The target was a replication protein A OB domain-containing protein from the mayfly Cloeon dipterum, or possibly a single domain of it. The site comprised a helical stretch, several strands and the adjoining loops, and the binder was a 94-residue minibinder. All structures and effects described here came from comparing computed complexes; none was measured.

Target sequence: MDILCVRTLGENLKSLVGRNVVLMGFVQSVHSSNSSINLRTTDQIIVNVTFPDSLPDAPTGYIQVWGSVENQCTVNAEDYWQFTSEQPFDEKSYNGAVQAMTSLKDYIHSPQS

Starting binder sequence: SPKIRVYAFLQDPKLKKIIKEVEVEIDGNIVTVTVTDTNGNVYKATVTMDFKSDDETVNVFVDLEQDGNVTIGVVVDDQITVVKLPPEKKKKHQ

Predicted complex (target, then binder):
């Protein structure tokens, strides 16, 4: 049985180390060989995202990443999906929705486990 | 009157379930969101919003989760409502 991914914001990563997450952000830079990127999350945290293999094409724009949290600024991703829309991405509304989802789902555990 | 923006997400791109349609209806202060996926599952949320003017934007966020549920977020300005729904299947009517 797979562990459910928690949709979260960059500010919450430090409390989710070891968990699988879904994270949205803007590709700020792509590192050599296309095997890692710096992602600026929708809440303005710079996160290094690593991939197990080099990506065939460099991702651009807003992407969604599925992966495990290594630490507060690193995610080991399995895959990504590139957001494509004619409308500009509304980070404020997205962040508000995610914050509300977090409160309802109680998926973030206390660090005093 | 209100402008509607719909953002549809997948929690896992390897799932064969994708969002087929998101319909948003607004009746006074009531926003109804109906989501249909490509497998014929239907998800419906009804939320109440306080519209201050006729030109407000309704942002609808649809998140298809790995457990087969859908999370629907409706955001109008500072008003945020989030609902998690199991499918309402319409394929087999008795």
């Amino acid at each position: 049985m797979d562990i459910l991914c928690v949709r979260t914001l960059g500010e919450n990563l430090k409390s989710l180390v070891g968990r699988n997450v879904v994270l949205m952000g803007f590709v700020q830079s792509v590192h050599s060989s296309n095997s890692s990127i710096n992602l600026r999350t929708t809440d303005q945290i710079i996160v290094n995202v690593t991939f197990p293999d080099s990506l065939p094409d460099a991702p651009t724009g807003y992407i969604q990443v599925w992966g495990s949290v290594e630490n507060q600024c690193t995610v080991n991703a399995e895959d990504y999906w590139q957001f494509t829309s004619e409308q500009p991405f509304d980070e404020k509304s997205y962040n508000g929705a995610v914050q509300a989802m977090t409160s309802l789902k109680d998926y973030i555990h206390s660090p005093q486990s | 009157s209100p402008k509607i923006r719909v953002y549809a997400f997948l929690q896992d791109p390897k799932l064969k379930k994708i969002i087929k349609e998101v319909e948003v209806e607004i009746d006074g202060n009531i926003v109804t969101v109906t989501v249909t996926d490509t497998n014929g599952n239907v998800y419906k949320a009804t939320v109440t919003m306080d519209f201050k003017s006729d030109d407000e934007t309704v942002n609808v966020f649809v998140d298809l989760e790995q457990d087969g549920n859908v999370t629907i977020g409706v955001v109008v300005d500072d008003q945020i409502t989030v609902v998690k729904l199991p499918p309402e299947k319409k394929k087999k009517h008795q």

In the starting model, the binder's first strand ran along the target, placing its Tyr7 against target Phe83 and Phe89, and its Phe9 among target residues that included Met24 and Tyr94. The binder's fifth, sixth and seventh strands faced the helical stretch from target Ser93 to Met101. Every substitution below was made in the binder, and each design was built on and compared with the current lead, initially the starting sequence.

With Thr46→Val in place, predicted binding was about the same as for the current lead. Neither side chain made a lasting contact with the target from this fourth-strand position, which probably explained why trading a hydroxyl for a methyl group mattered little. A salt bridge appeared elsewhere, between binder Asp78 and target Lys92, but the substitution was not kept.

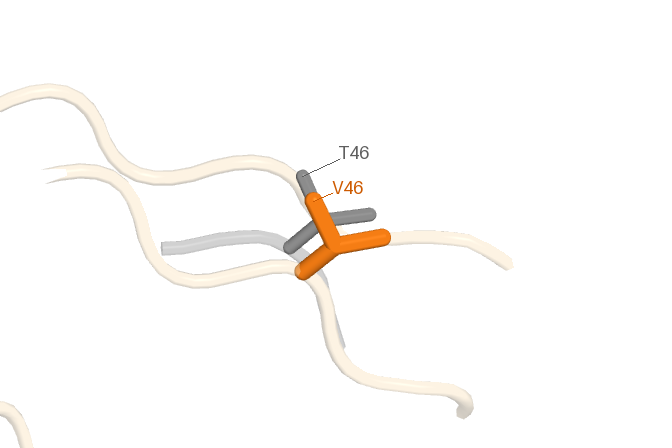
Thr46→Val, with the old side chain in gray and the new in orange; target residues, blue in these close-ups, are too distant to appear here. Throughout, dashed lines are the polar contacts of just the one model drawn; the discussion ignores those that don't recur across predictions.

No effect on affinity was expected from the next design, Asp63→Ser. On the fifth strand, the aspartate had rested against target Arg7 and formed a salt bridge with it, whereas the short, neutral serine only grazed it. Binder Arg5 also lost its salt bridge to target Asp90, while binder Asp78 gained one to target Lys92. The ion pair with target Arg7 thus appeared dispensable, and the lead was unchanged.

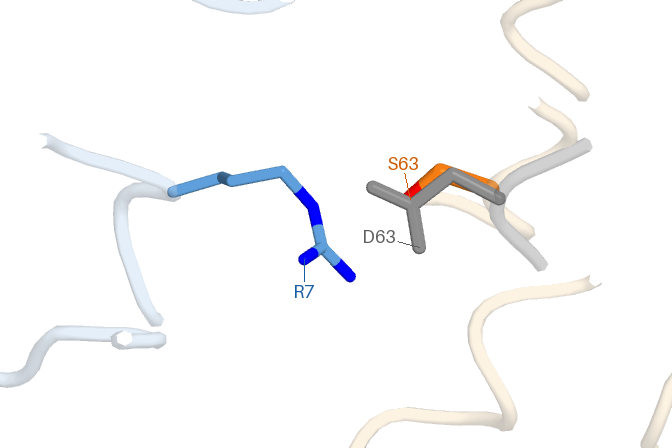
Asp63→Ser beside target Arg7.

Asn59→Ser essentially left modelled binding as it was. The asparagine, also on the fifth strand, had lain against target Ser93 and hydrogen-bonded to it. Serine hardly reached either that residue or target Asp90, which suggested that the hydrogen bond was not essential. Asparagine was retained.

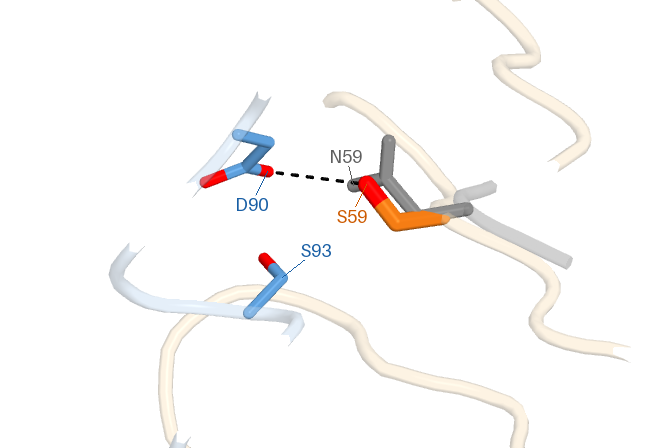
Asn59→Ser with target Asp90 and Ser93.

The Asp50→Lys/Val82→Ala design was set against the current lead, and its predicted binding was superior. Loop position 50 had no stable contact with the target before or after. On the seventh strand, Ala82 preserved the valine's contacts with target Ala100 and Met101 and added target Leu104. A smaller side chain may have let the strand settle closer to the helix, although the charge reversal at position 50 could also have contributed. Both substitutions were carried forward.

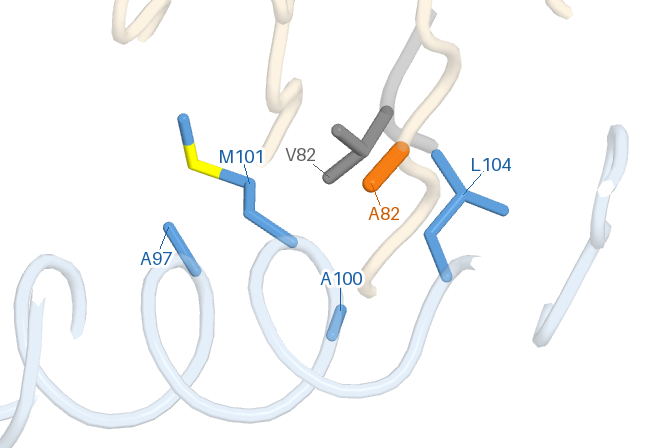
Val82→Ala facing target Ala97, Ala100, Met101 and Leu104.

The model suggested that Val75→Asp greatly hindered recognition of the target. From the sixth strand, the valine had packed against target Ser93 and Ala97. Aspartate made a hydrogen bond to target Ser93 but gave up that packing. One hydrogen bond was probably poor compensation for losing a nonpolar contact and stripping water from a carboxylate, and the design was discarded.

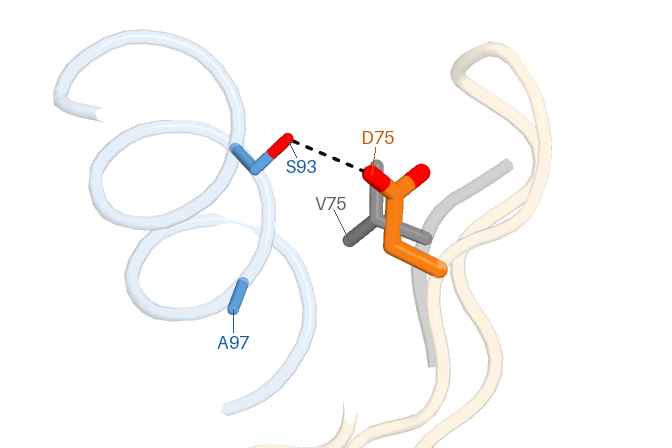
Val75→Asp against target Ser93 and Ala97.

With Pro13→Lys/Ile80→Lys, computed binding stayed close to that of the current lead. In its loop, Lys13 maintained the proline's contact with target Trp66 and added a salt bridge to target Glu78. On the seventh strand, Lys80 lay against target Ala100 and Leu104, whereas isoleucine had covered target Gly96. The binder shifted, forming new contacts around its first strand while its Phe61 left target Ser93 and Tyr94. Gains and losses may have cancelled, and neither substitution was adopted.

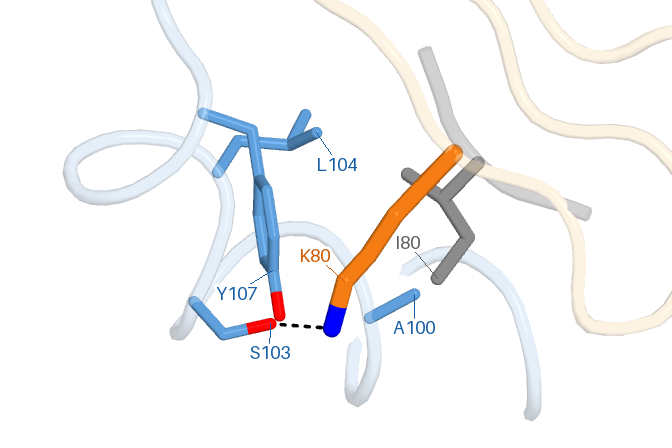
Ile80→Lys with target Ala100, Ser103, Leu104 and Tyr107, the old binder superimposed on the new pose.

The predicted effect of Arg5→Glu on affinity was detrimental. This first-strand arginine had both contacted and hydrogen-bonded to target Gln87. Glutamate stayed against the glutamine, but lost the hydrogen bond and brought a negative charge close to target Asp90. Repulsion between the two carboxylates was a plausible cause, and the lead kept its arginine.

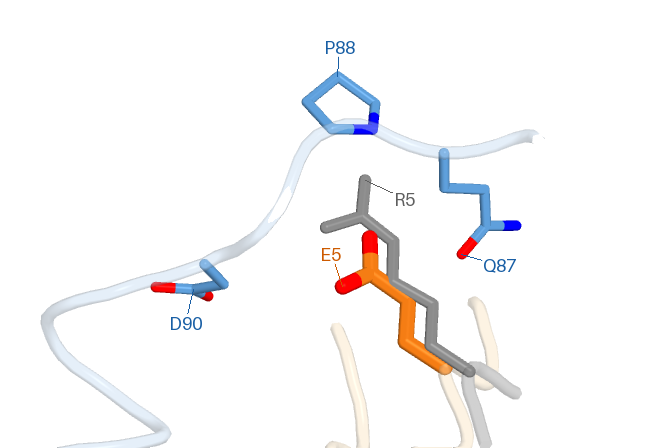
Arg5→Glu near target Gln87, Pro88 and Asp90.

Asn59→Gln reduced binding in the model. Longer by one methylene group, glutamine kept the hydrogen bond to target Ser93 and made another to target Asp90, now leaning on the aspartate instead of the serine. The extra hydrogen bond did not rescue the design, perhaps because the longer side chain fitted less comfortably here. It was set aside.

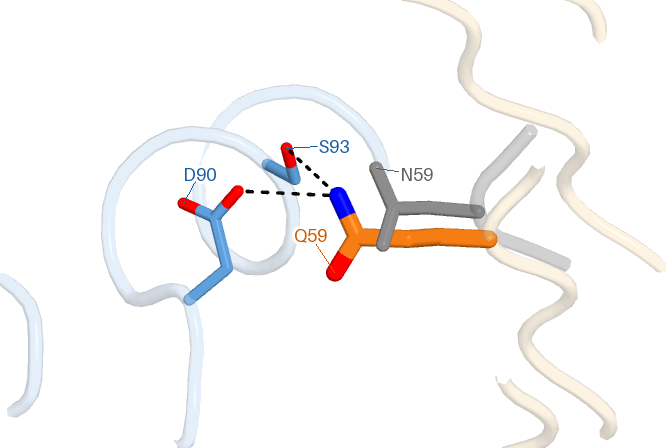
Asn59→Gln with target Asp90 and Ser93.

When the Arg5→Tyr design was compared with the current lead, their predicted binding was indistinguishable. Tyrosine rested on target Gln87 without the arginine's hydrogen bond. Since a neutral residue could forgo both that bond and the positive charge, the earlier penalty for glutamate more likely arose from its negative charge. The lead again stood.

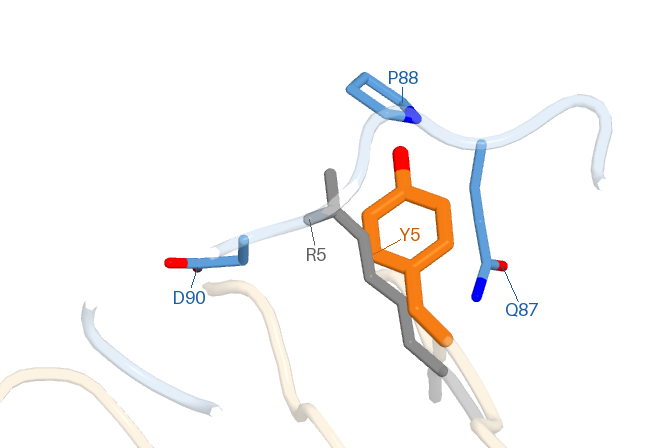
Arg5→Tyr near target Gln87, Pro88 and Asp90.

The calculations indicated that Phe61→Leu impaired recognition of the target. From the fifth strand, the phenyl ring had spanned target Ser93, Tyr94 and Ala97. Leucine instead met target Met101, and the binder moved, bringing its Ile80 onto target Ala100. Hydrophobicity alone seemed insufficient here, as the smaller, branched side chain did not reproduce the coverage of the flat ring. Phenylalanine was kept.

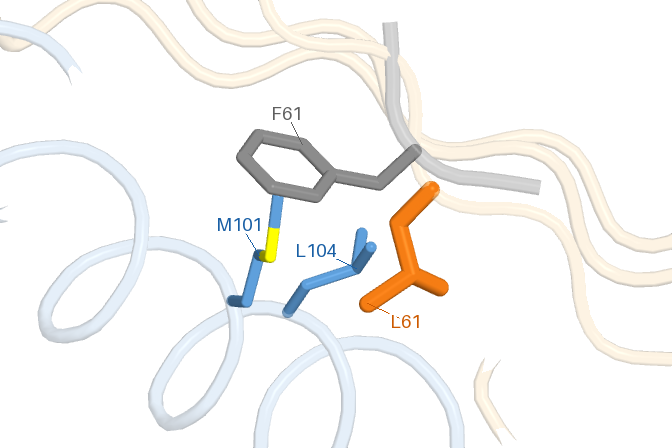
Phe61→Leu with target Met101 and Leu104, the old binder superimposed on the new pose.

With Asn59→Thr, binding was predicted to be weaker than for the current lead. Threonine still touched target Ser93 but no longer hydrogen-bonded to it. That loss was an incomplete explanation, because serine had lost the same bond without penalty, albeit in the starting design. The branched shape may have suited the position poorly, though the contacts did not establish this. The substitution was dropped.

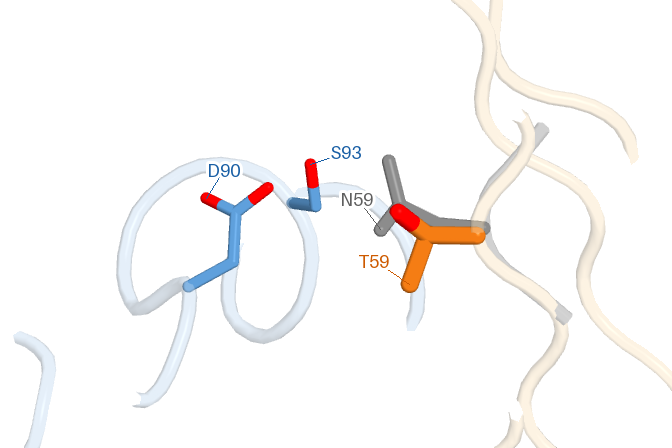
Asn59→Thr with target Asp90 and Ser93.

The expected effect of Asn59→Tyr/Phe61→Lys on affinity was severely detrimental. The model could not place this design reliably, so no new contacts could be assigned. Both original residues had lain on the target helix around Ser93. A bulky ring at position 59, or a charge replacing the ring at position 61, could have disrupted that fit, but their effects could not be separated. Neither was retained.

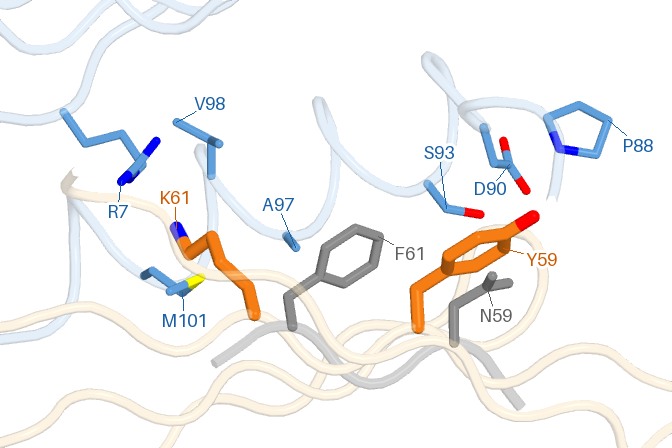
Asn59→Tyr/Phe61→Lys superimposed on the earlier design's pose, with nearby target residues including Asp90, Ser93, Ala97 and Met101.

Gly73→Leu cut predicted binding sharply. The glycine, on the sixth strand, had made only a glancing contact with target Met101, while leucine pressed against both target Ala97 and Met101. Although binder Ile80 gained target Ala100, binder Val75 lost target Ser93, and binder Ala82 lost target Ala100 and Met101. The added side chain probably acted as a wedge, holding neighboring residues off the helix. Glycine remained in the lead.

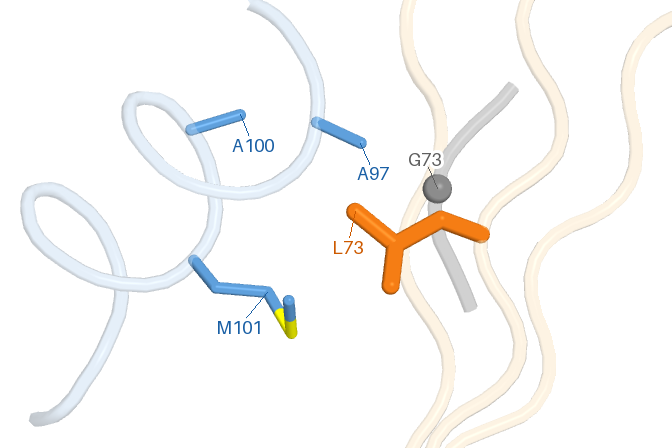
Gly73→Leu facing target Ala97, Ala100 and Met101.

Set against the current lead, the Lys3→Ile design showed comparable computed binding. Neither residue engaged the target persistently from this early position in the first strand, so exchanging a charge for a hydrophobic group presumably had little to act on. It was not carried forward.

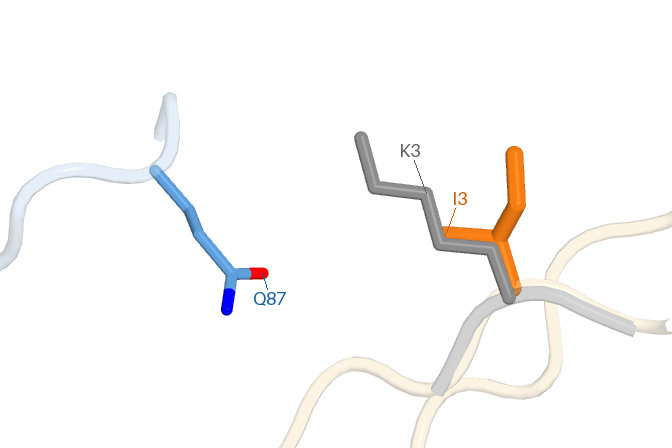
Lys3→Ile with target Gln87.

The model suggested that Leu10→Arg enhanced recognition of the target. Both residues hydrogen-bonded to target Gln64 through the backbone of the first strand, and arginine gained no distinct side-chain contact. Nearby, binder Phe9 came to rest on target Trp81, while binder Asp12 approached the like-charged target Asp2. Better seating of the strand or a more favorable overall charge may have helped, but the contacts left the cause uncertain. This design became the current lead.

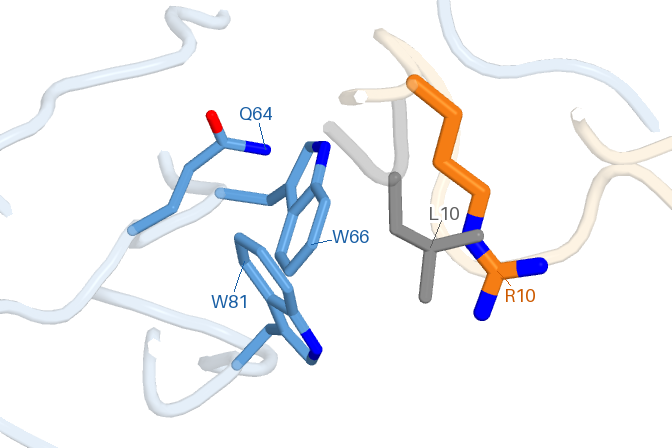
Leu10→Arg with target Gln64, Trp66 and Trp81.

With Val6→Ala added, predicted binding was stronger than for the current lead. The valine had made no sustained contact, whereas the backbone of Ala6 hydrogen-bonded to target Gln87. Binder Tyr7 lost a hydrogen bond to the backbone of target Asp90, but binder Lys84 gained one to that of target Asp106. Binder Gln11 and Asp67 also settled against target Cys5 and Ile108, respectively. The smaller side chain seemed to act indirectly, by adjusting how the first strand lay, and it was carried forward.

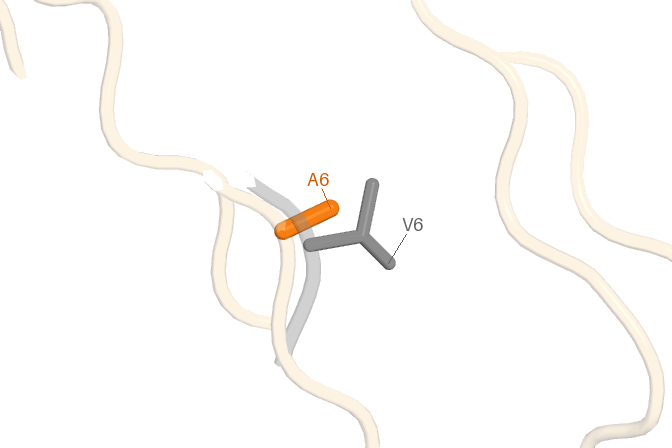
Val6→Ala, with no target residue near enough to be drawn.

The computed effect of Ile4→His on affinity was strongly detrimental. The isoleucine had only brushed target Gln87, and histidine made no stable contact, yet the whole binder shifted. Its Arg5 left target Pro88, its Tyr7 left target Phe89, and its Arg10 lost a backbone hydrogen bond to target Trp66. New contacts, including two polar links to target Asp90, did not compensate. Isoleucine may have supported the first strand from within the binder, and it was retained.

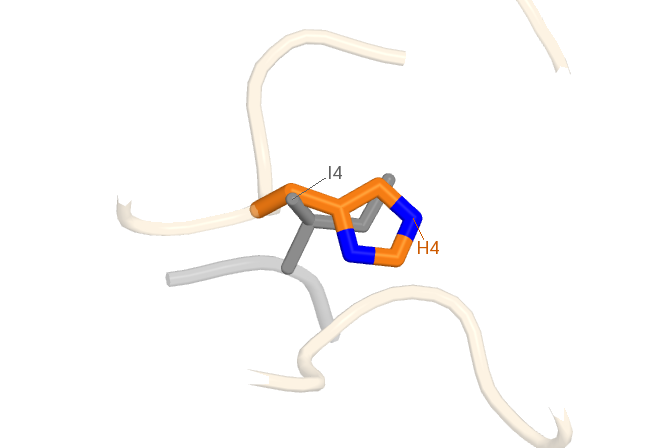
Ile4→His, with no target residue near enough to be drawn.

Lys14→Glu/Phe61→Leu greatly reduced modelled binding. The loop lysine had skimmed target Met1 and Asp2, and glutamate held no contact with either. Leu61 kept target Tyr94 and Ala97 but lost target Ser93, while binder Arg10 and Gln11 lost hydrogen bonds to target Trp66 and Cys5, respectively. Leucine had already been unfavorable in an earlier lead, and a negative charge near target Asp2 may have added to the cost, although the glutamate was never tested alone. The pair was rejected.

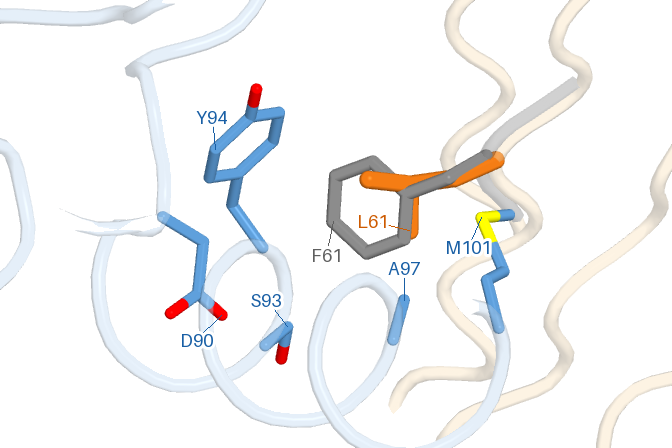
Phe61→Leu with target Asp90, Ser93, Tyr94, Ala97 and Met101.

The Ala82→Met design was compared with the current lead, and its predicted binding was inferior. Methionine extended the alanine's contacts with target Ala100 and Met101 to include target Ala97 and Leu104. However, binder Val75 lost target Ala97, binder Asp67 lost target Ile108, and binder Lys84 lost its hydrogen bond to the backbone of target Asp106. Despite a few new contacts elsewhere, the long side chain apparently improved its own packing at its neighbors' expense. Alanine was kept.

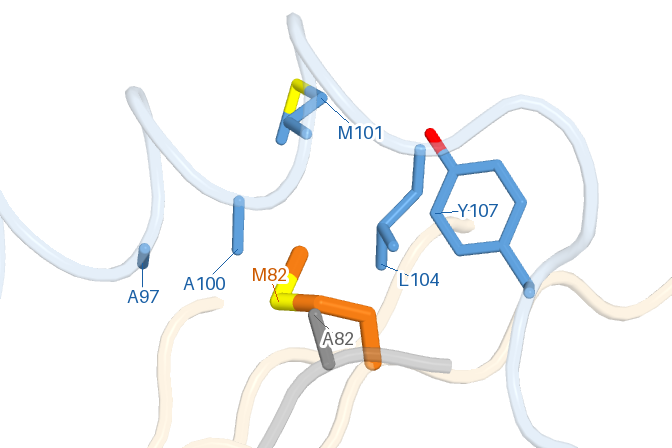
Ala82→Met facing target Ala97, Ala100, Met101, Leu104 and Tyr107.

The best design overall therefore carried Val6→Ala/Leu10→Arg/Asp50→Lys/Val82→Ala. It was predicted to bind far better than the starting sequence, and its interface was modelled with confidence.

Final binder sequence: SPKIRAYAFRQDPKLKKIIKEVEVEIDGNIVTVTVTDTNGNVYKATVTMKFKSDDETVNVFVDLEQDGNVTIGVVVDDQITAVKLPPEKKKKHQ

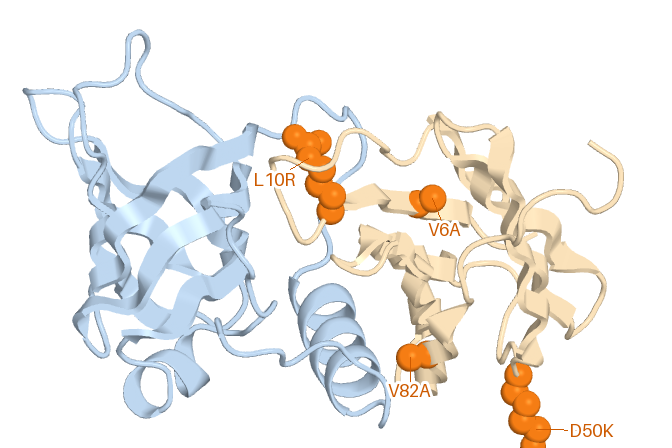
The final complex, with the target in pale blue, the binder in pale orange and the side chains that differ from the start as orange spheres.

Taken together, the predictions favored a binder that held two parts of this target. Its first strand made backbone hydrogen bonds from Ala6 to target Gln87 and from Arg10 to target Gln64 and Trp66, with Ile4 apparently supporting the arrangement. Binder Tyr7 covered target Phe83 and Phe89, and binder Phe9 covered target Arg7, Met24 and Tyr94, although neither aromatic residue was varied. Binder position 5 accepted arginine or tyrosine, but disfavored an acidic residue near target Asp90.

Against the target helix, the predictions favored a close, largely nonpolar fit: an aromatic ring at binder position 61, valine at 75, glycine at 73 and a small residue such as alanine at 82. Position 59 suited a compact, unbranched polar residue, asparagine or serine, while positions 3, 46 and 63 tolerated the substitutions tried. The main changes to avoid were added bulk at positions 73 and 82, a carboxylate at 75, loss of the ring at 61 and histidine at 4. An extra contact or hydrogen bond was of little predicted value when it cost the surrounding packing.